User: The target is the DUF7344 domain-containing protein from Natrarchaeobius chitinivorans.

Target sequence: MDAGLSTDEVLRLLSDARIRTIVTYLYDRPDATLEELAAIVATVEAARSSTIATPTDYERATVELYHSTLPRLDDHEFVSFDPDEGIVRATDVPPPVHALLGITDPQ

Starting nanobody, numbered sequentially: QVQLVESGGGLVQPGGSLRLSCAASGFDINVFNVGWFRQDPGKEREFVAALRRLGSSAAYADSVKGRFTISRDNAKNTLYLQMNNPKPEDTAVYYCARSVEFPISPPPEEYDYWGQGTQVTVSS

Predicted starting complex, target first:
Amino acid sequence: MDAGLSTDEVLRLLSDARIRTIVTYLYDRPDATLEELAAIVATVEAARSSTIATPTDYERATVELYHSTLPRLDDHEFVSFDPDEGIVRATDVPPPVHALLGITDPQ
Amino acid sequence: QVQLVESGGGLVQPGGSLRLSCAASGFDINVFNVGWFRQDPGKEREFVAALRRLGSSAAYADSVKGRFTISRDNAKNTLYLQMNNPKPEDTAVYYCARSVEFPISPPPEEYDYWGQGTQVTVSS
Repeated sequence: MDAGLSTDEVLRLLSDARIRTIVTYLYDRPDATLEELAAIVATVEAARSSTIATPTDYERATVELYHSTLPRLDDHEFVSFDPDEGIVRATDVPPPVHALLGITDPQ
Repeated sequence: QVQLVESGGGLVQPGGSLRLSCAASGFDINVFNVGWFRQDPGKEREFVAALRRLGSSAAYADSVKGRFTISRDNAKNTLYLQMNNPKPEDTAVYYCARSVEFPISPPPEEYDYWGQGTQVTVSS
């Protein structure tokens, strides 16, 4: 893997389904709000459990993203997260990461 | 309950066009990778096209590139396959399917729900 991260660190990061969803979403939408990302994460999680996301699910996703997921992505420079404004921007994620996620063809 | 229902199959002339639809229910079509496969009798299902979850990236089998276009309409929760310039070898039963995550065009066993199929026959 590129960008100064070890292969183990990248694989640990991508083992989190919320991280995979956020990075996938931002590929075509490089700017997003915390609220948008939380809505997508909650929607995906509910769909995987054959349910529909509730207001409580959205609130829980918001808390998780704000306090854990987005700071972790920011620390690894996969996103730029402004917690005061609630704005998230895609960064230059290494191309092999996008290939692993099925966004681009691997080579 | 998750369901995928194909429609729009039928007889088409070579060089014509046909659009297949796949109506999804029980889930938001935007949050899974979705795709089309086709099958000749006695053969394994063959990948045709897939559309990435949460985005617009598509993958196509080499045999259909430039002729077929995959798309979705999130408001109608429906996946489409536009088949332009079909050839006799495109004759098959076409299935839509969804995949949990990645890769965008996984093997058939990575798809968890399938439609019933719709027959496309390209006259010779």

Model: All structures and binding effects discussed here are computed, not measured.

User: What do R53Y and V100D do together?

Model: They are predicted to strengthen binding, and this variant becomes the current lead. In the binder's CDR2, Tyr53 keeps the arginine's hydrogen bond to target Thr21, adds packing against Val44 and removes a positive charge near Arg48. In CDR3, Asp100 rests against target Arg48 as valine did. Both swaps plausibly suit that positive neighbor, though neither is tested alone.

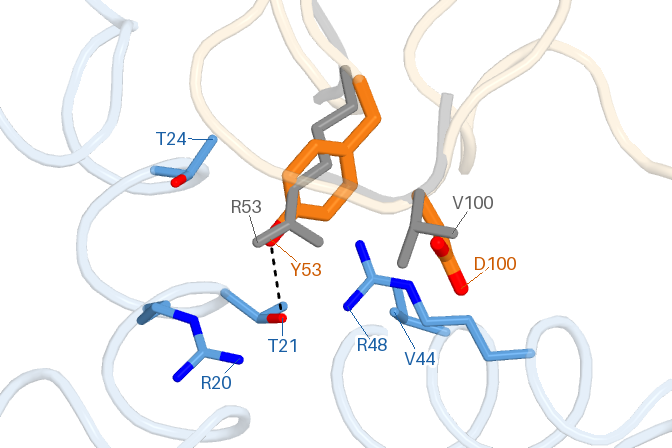
R53Y and V100D near target Thr21, Val44 and Arg48, with old side chains gray, new ones orange and target residues blue. Throughout, dashed lines are the polar contacts of just the one model drawn; the discussion ignores those that don't recur across predictions.

User: What about V31I, Y53L and G55Q?

Model: This variant is expected to be a much weaker binder. It has no reliable pose, so its contacts cannot be read. In the lead, CDR1's Val31 touches target Val44, Tyr53 bonds to Thr21, and Gly55 grazes target Asp28. Any of the swaps could be responsible.

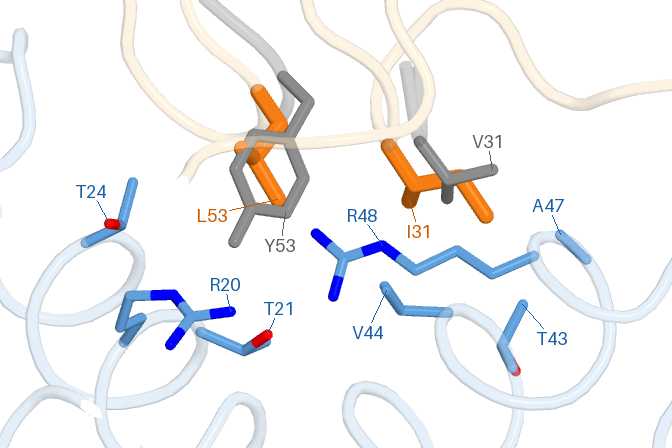
V31I and Y53L near target Thr21, Val44 and Ala47.

User: And Y53L alone?

Model: It is predicted to weaken binding sharply, again leaving the pose uncertain, so it could account for the previous result. Leucine has neither the ring nor the hydroxyl of tyrosine, and its side chain cannot hydrogen-bond to target Thr21.

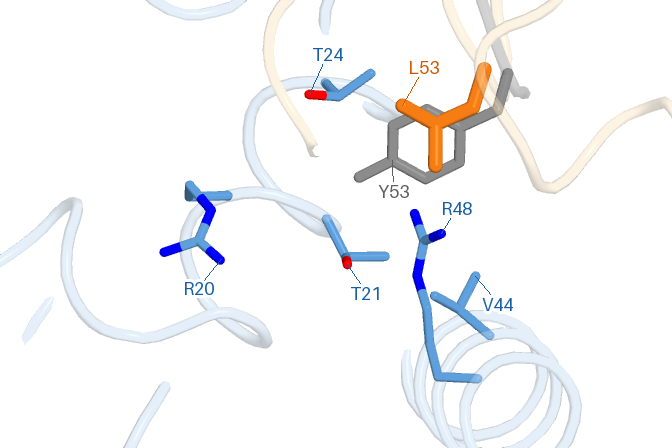
Y53L near target Thr21, Thr24 and Val44.

User: How does L54S fare?

Model: It is expected to hurt badly, and no dependable pose emerges. The binder's Leu54 sits against target Tyr25, Ile40 and Val44. Serine is probably too small and polar to cover that hydrophobic patch.

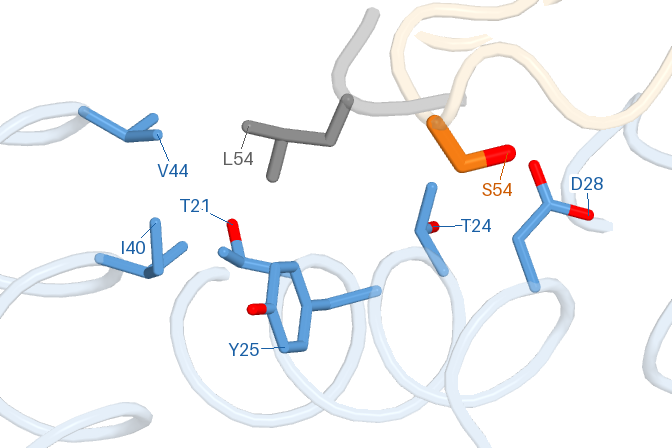
L54S, overlaid on the earlier pose, near target Tyr25, Ile40 and Val44.

User: What happens with R52K?

Model: The variant is expected to be a stronger binder and takes over as the current lead. Like arginine, CDR2's Lys52 hydrogen-bonds to the backbone of target Leu101 and touches Thr24 and Ile103. It gives up the Thr24 hydrogen bond and Leu101 packing but gains contact with Gly102. The slimmer positive tip may fit better, though the contacts alone don't explain the gain.

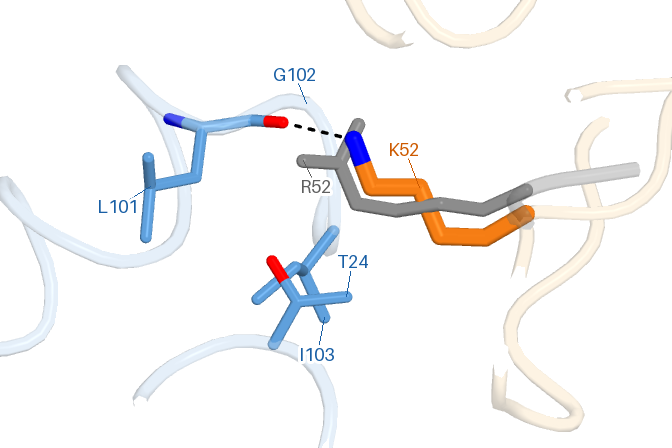
R52K beside target Thr24, Leu101, Gly102 and Ile103.

User: What about D28M in the binder's CDR1?

Model: It is predicted to weaken binding, so the lead stands. The aspartate only brushes target Thr43, while methionine packs against it. That added contact doesn't account for the loss.

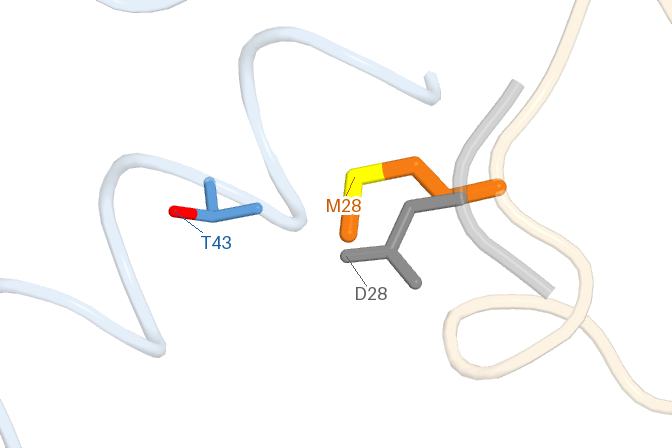
D28M beside target Thr43.

User: And S57W with I104V?

Model: The pair is expected to hurt and is dropped. In CDR2, Ser57 touches only target Ile103, whereas tryptophan spreads across Tyr27, Gly102, Ile103 and Thr104 and bonds to the Ile103 backbone. In CDR3, Val104 packs against target Gly102, which isoleucine hardly reaches. The contacts leave the decline unexplained.

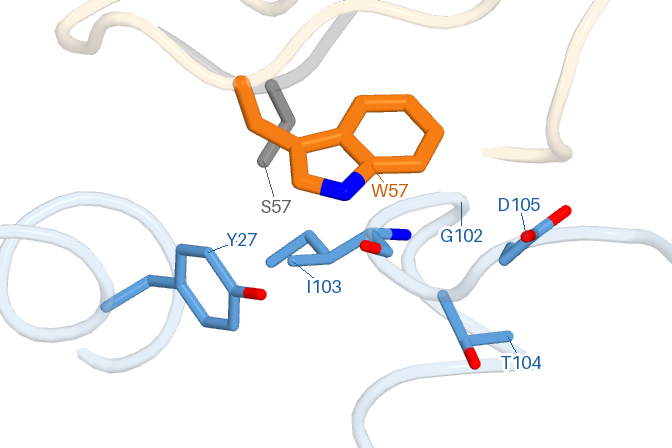
S57W near target Tyr27, Gly102, Ile103 and Thr104.

User: What do F32Y, A59K and E101Y do?

Model: Together they are predicted to weaken binding greatly, with no trustworthy pose. In the lead, the binder's Phe32 lies against target Ala47 and Arg48, and Ala59 has no steady contact. Binder Glu101 forms salt bridges with target Arg20 and Arg48, which tyrosine cannot replace. That is a plausible cause, but it isn't isolated.

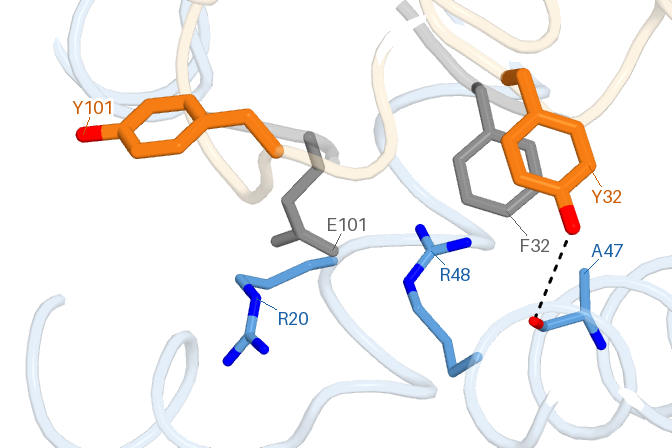
F32Y and E101Y near target Arg20, Ala47 and Arg48.

User: How about V31L, S57W and P103Q?

Model: This combination is predicted to strengthen binding and becomes the current lead. The binder's Leu31 packs against target Thr43 and Ala47 instead of Val44, keeping a backbone hydrogen bond to Arg48. Trp57 again covers target Tyr27 and Gly102 through Thr104. In CDR3, Pro103 has no steady contact, but glutamine's amide can reach the backbone of target Leu100 and Gly102, where it forms hydrogen bonds. Since Trp57 also appears in a variant that loses ground, its own contribution is unclear.

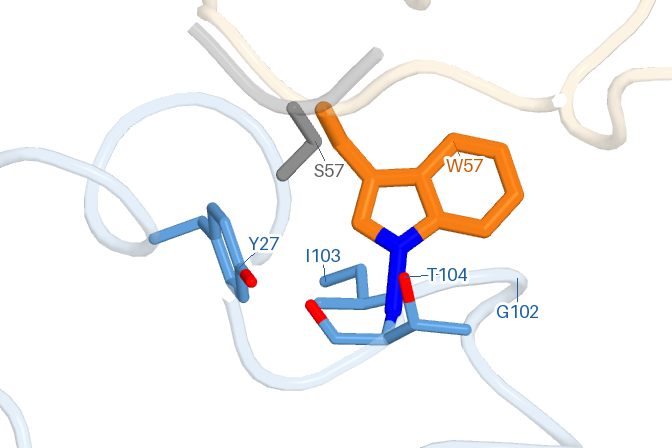
S57W against target Tyr27, Gly102, Ile103 and Thr104.

User: What comes of K52S with F102Y?

Model: The result is expected to be a weaker binder. Ser52 loses lysine's contacts with target Thr24 and Leu101, probably for lack of reach. CDR3's Phe102 packs against target Leu14, Arg20 and Leu101, while tyrosine keeps Arg20 and meets Ala17, Val44 and Arg48 instead. The whole pose shifts, and neither swap can be blamed separately.

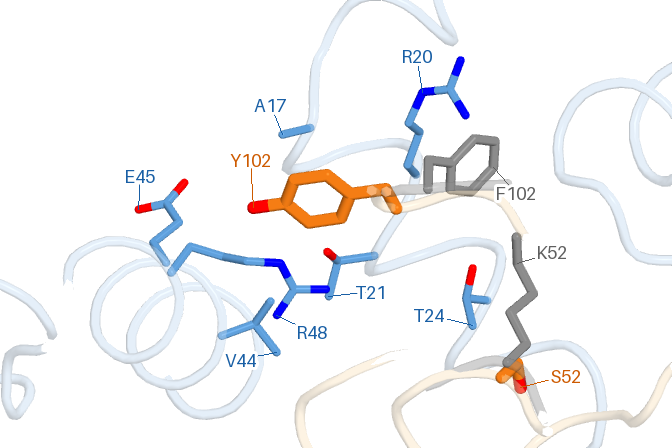
K52S and F102Y near target Ala17, Arg20, Thr24 and Arg48.

User: And L54P with F102L?

Model: They are expected to hurt severely, and the binder finds no convincing pose. Proline lacks leucine's reach toward target Tyr25, Ile40 and Val44 and may distort CDR2. Leucine at binder position 102 offers less surface than phenylalanine to target Leu14 and Leu101. Either could matter.

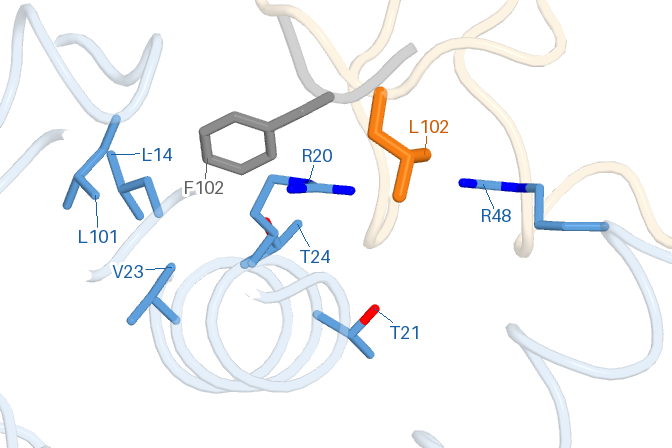
F102L, overlaid on the earlier pose, near target Leu14, Arg20 and Leu101.

User: What does Y53L do in the current lead?

Model: Here too it is predicted to weaken binding sharply. Tyr53 bonds to target Thr21 and packs against Thr21 and Thr24, while leucine only skims Thr24 and Arg48. The binder's Asp100, Phe102 and Gln103 also lose contacts, suggesting that the tyrosine helps seat CDR3.

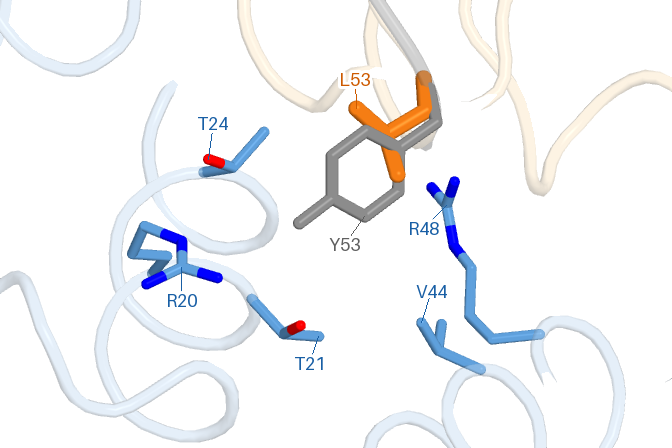
Y53L near target Thr21, Thr24 and Arg48.

User: How does L54F fare?

Model: It is expected to make a far weaker binder. The ring keeps leucine's contacts with target Tyr25, Ile40 and Val44 and adds Thr21 and Thr24. However, the backbone bond to target Arg29 disappears, and the binder's Leu31 and Tyr53 lose packing. The extra bulk seems to displace its neighbors.

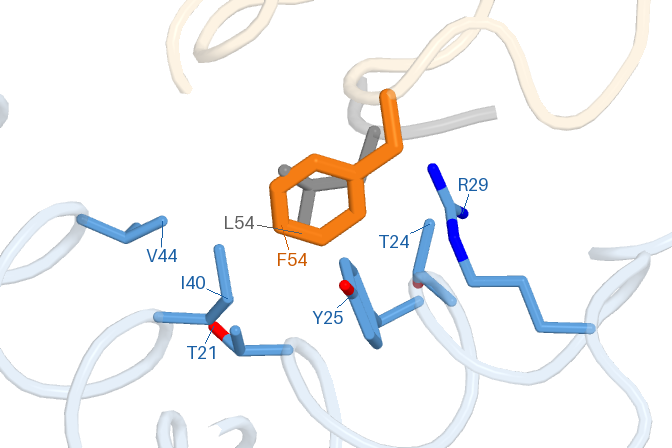
L54F among target Thr21, Thr24, Tyr25, Ile40 and Val44.

User: What about Y53Q and D100V?

Model: A large weakening of binding is predicted. Although polar, Gln53 misses the hydrogen bond to target Thr21 and just grazes Thr24 and Arg48. Val100 keeps the backbone bond to target Arg48 but loses aspartate's packing and charge. The binder's Leu31 and Phe32 lose contacts too, and the two swaps' effects cannot be separated.

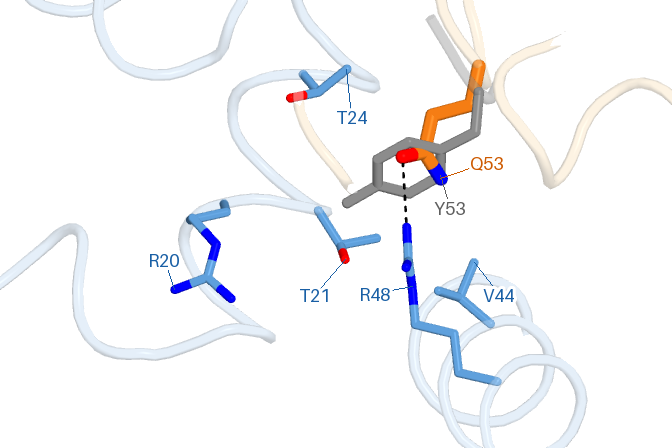
Y53Q near target Thr21, Thr24 and Arg48.

User: And L31E, F32V and D100W?

Model: These are expected to hurt greatly, leaving no reliable pose. All three original residues contact target Arg48, and Leu31 and Phe32 also cover Ala47. The variant puts a charge on a nonpolar contact, removes a ring and trades an acid for bulk, any of which might disrupt this site.

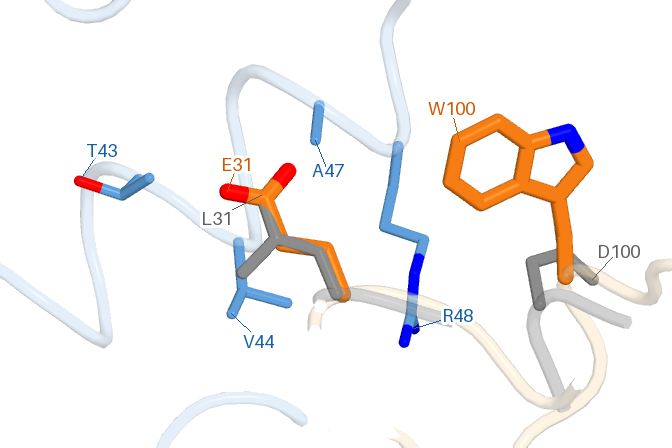
L31E and D100W, overlaid on the earlier pose, near target Thr43, Ala47 and Arg48.

User: What happens with Y53L, W57N and F102Y?

Model: The variant is expected to be a much weaker binder. Leu53 touches only target Thr24. Asn57 keeps target Tyr27 and Ile103 and bonds to the latter's backbone, but leaves Gly102 and Thr104. Tyr102 takes up a hydrogen bond to target Thr21 while losing Leu14 and Leu101. Given its effect alone, Y53L may be explanation enough.

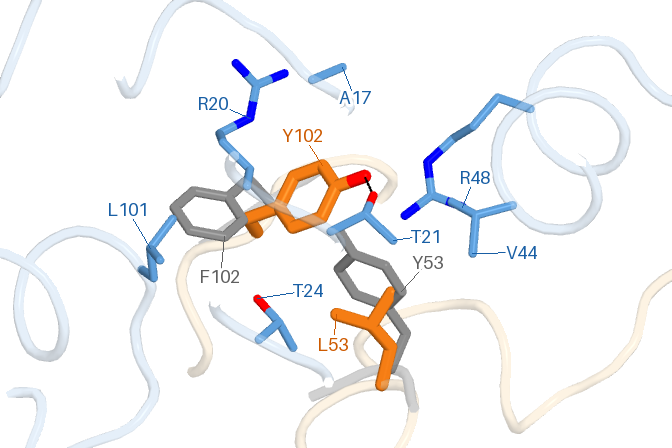
Y53L and F102Y near target Arg20, Thr21, Thr24 and Leu101.

User: What about K52F?

Model: It is predicted to weaken binding considerably. Phenylalanine packs against target Thr24 and Ile103 but cannot make lysine's hydrogen bond to the Leu101 backbone. Binder Gln103 also loses its bond to target Leu100. This spot appears to need a hydrogen-bond donor more than a hydrophobic surface.

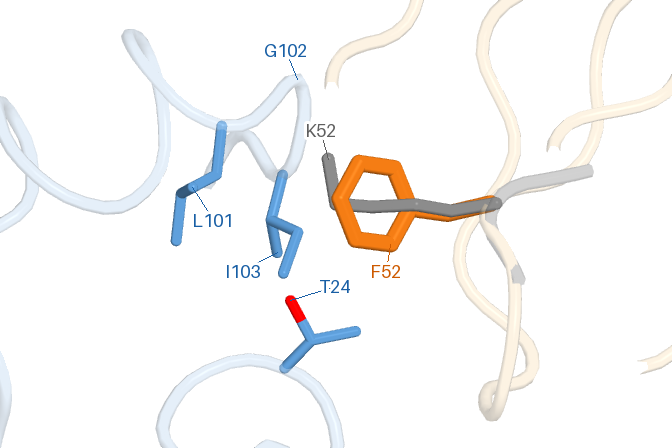
K52F beside target Thr24, Leu101 and Ile103.

User: And L54F with W57S?

Model: The pair is expected to hurt badly, with no dependable pose. Serine is too small to match tryptophan's coverage of target Tyr27 and Gly102 through Thr104. But L54F is already costly alone, so this says little about binder position 57.

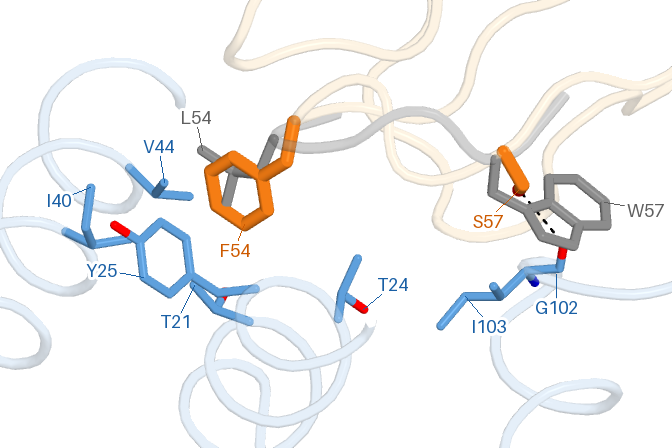
L54F and W57S near target Tyr25, Ile40, Val44 and Ile103.

User: What do L31F and K52E do?

Model: They are predicted to weaken binding greatly. Phe31 keeps leucine's contacts and adds target Val44. Glu52 forms a salt bridge with target Arg20 but abandons Thr24 and the Leu101 backbone, and the binder's Leu54 and Ser56 lose backbone hydrogen bonds. The charge reversal may pull CDR2 out of place, though it isn't tested alone.

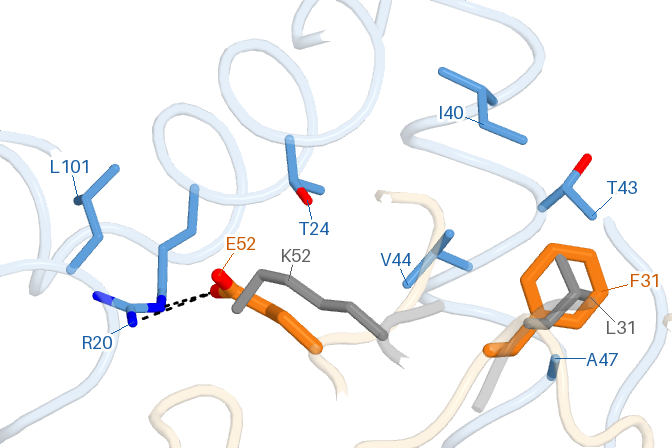
L31F and K52E near target Arg20, Thr24, Val44 and Leu101.

User: Which design is best overall, and what does this target want?

Model: The best carries V31L, R52K, R53Y, S57W, V100D and P103Q. It has a confidently modelled interface and is expected to be a far stronger binder than the starting nanobody.

Its sequence: QVQLVESGGGLVQPGGSLRLSCAASGFDINLFNVGWFRQDPGKEREFVAALKYLGSWAAYADSVKGRFTISRDNAKNTLYLQMNNPKPEDTAVYYCARSDEFQISPPPEEYDYWGQGTQVTVSS

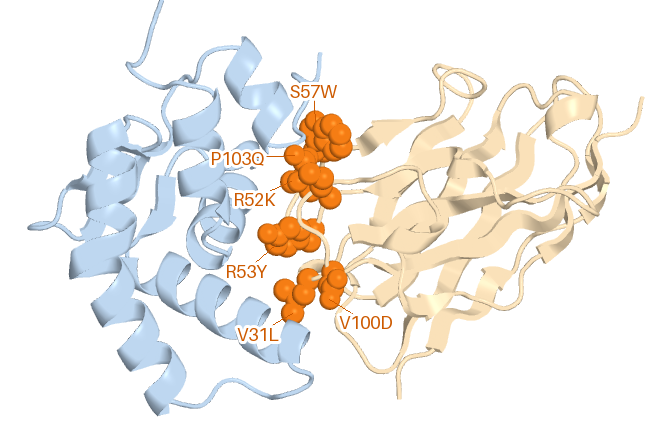
The final complex, with the target pale blue, the binder pale orange and side chains that differ from the start as orange spheres.

The clearest preferences lie in the binder's CDR2. The predictions favor a slim, positive donor, Lys52, for the target's Leu101 backbone; a hydrogen-bonding ring, Tyr53, at target Thr21 and Thr24; and a medium-sized aliphatic residue, Leu54, on target Tyr25, Ile40 and Val44. Binder Ser56, never varied, hydrogen-bonds to target Asp28.

With support only from combined swaps, they also favor nonpolar Leu31 and Phe32 over target Ala47, acidic residues at binder positions 100 and 101 near the target's arginines, and Phe102 against target Leu14 and Leu101. The broad Trp57 and polar Gln103 complete the interface along the target's stretch from Leu100 to Thr104.

The predictions argue against phenylalanine at binder position 52, leucine at 53, and either serine or phenylalanine at 54. They also warn against adding contacts at the cost of the existing hydrogen bonds and the packing of neighboring residues.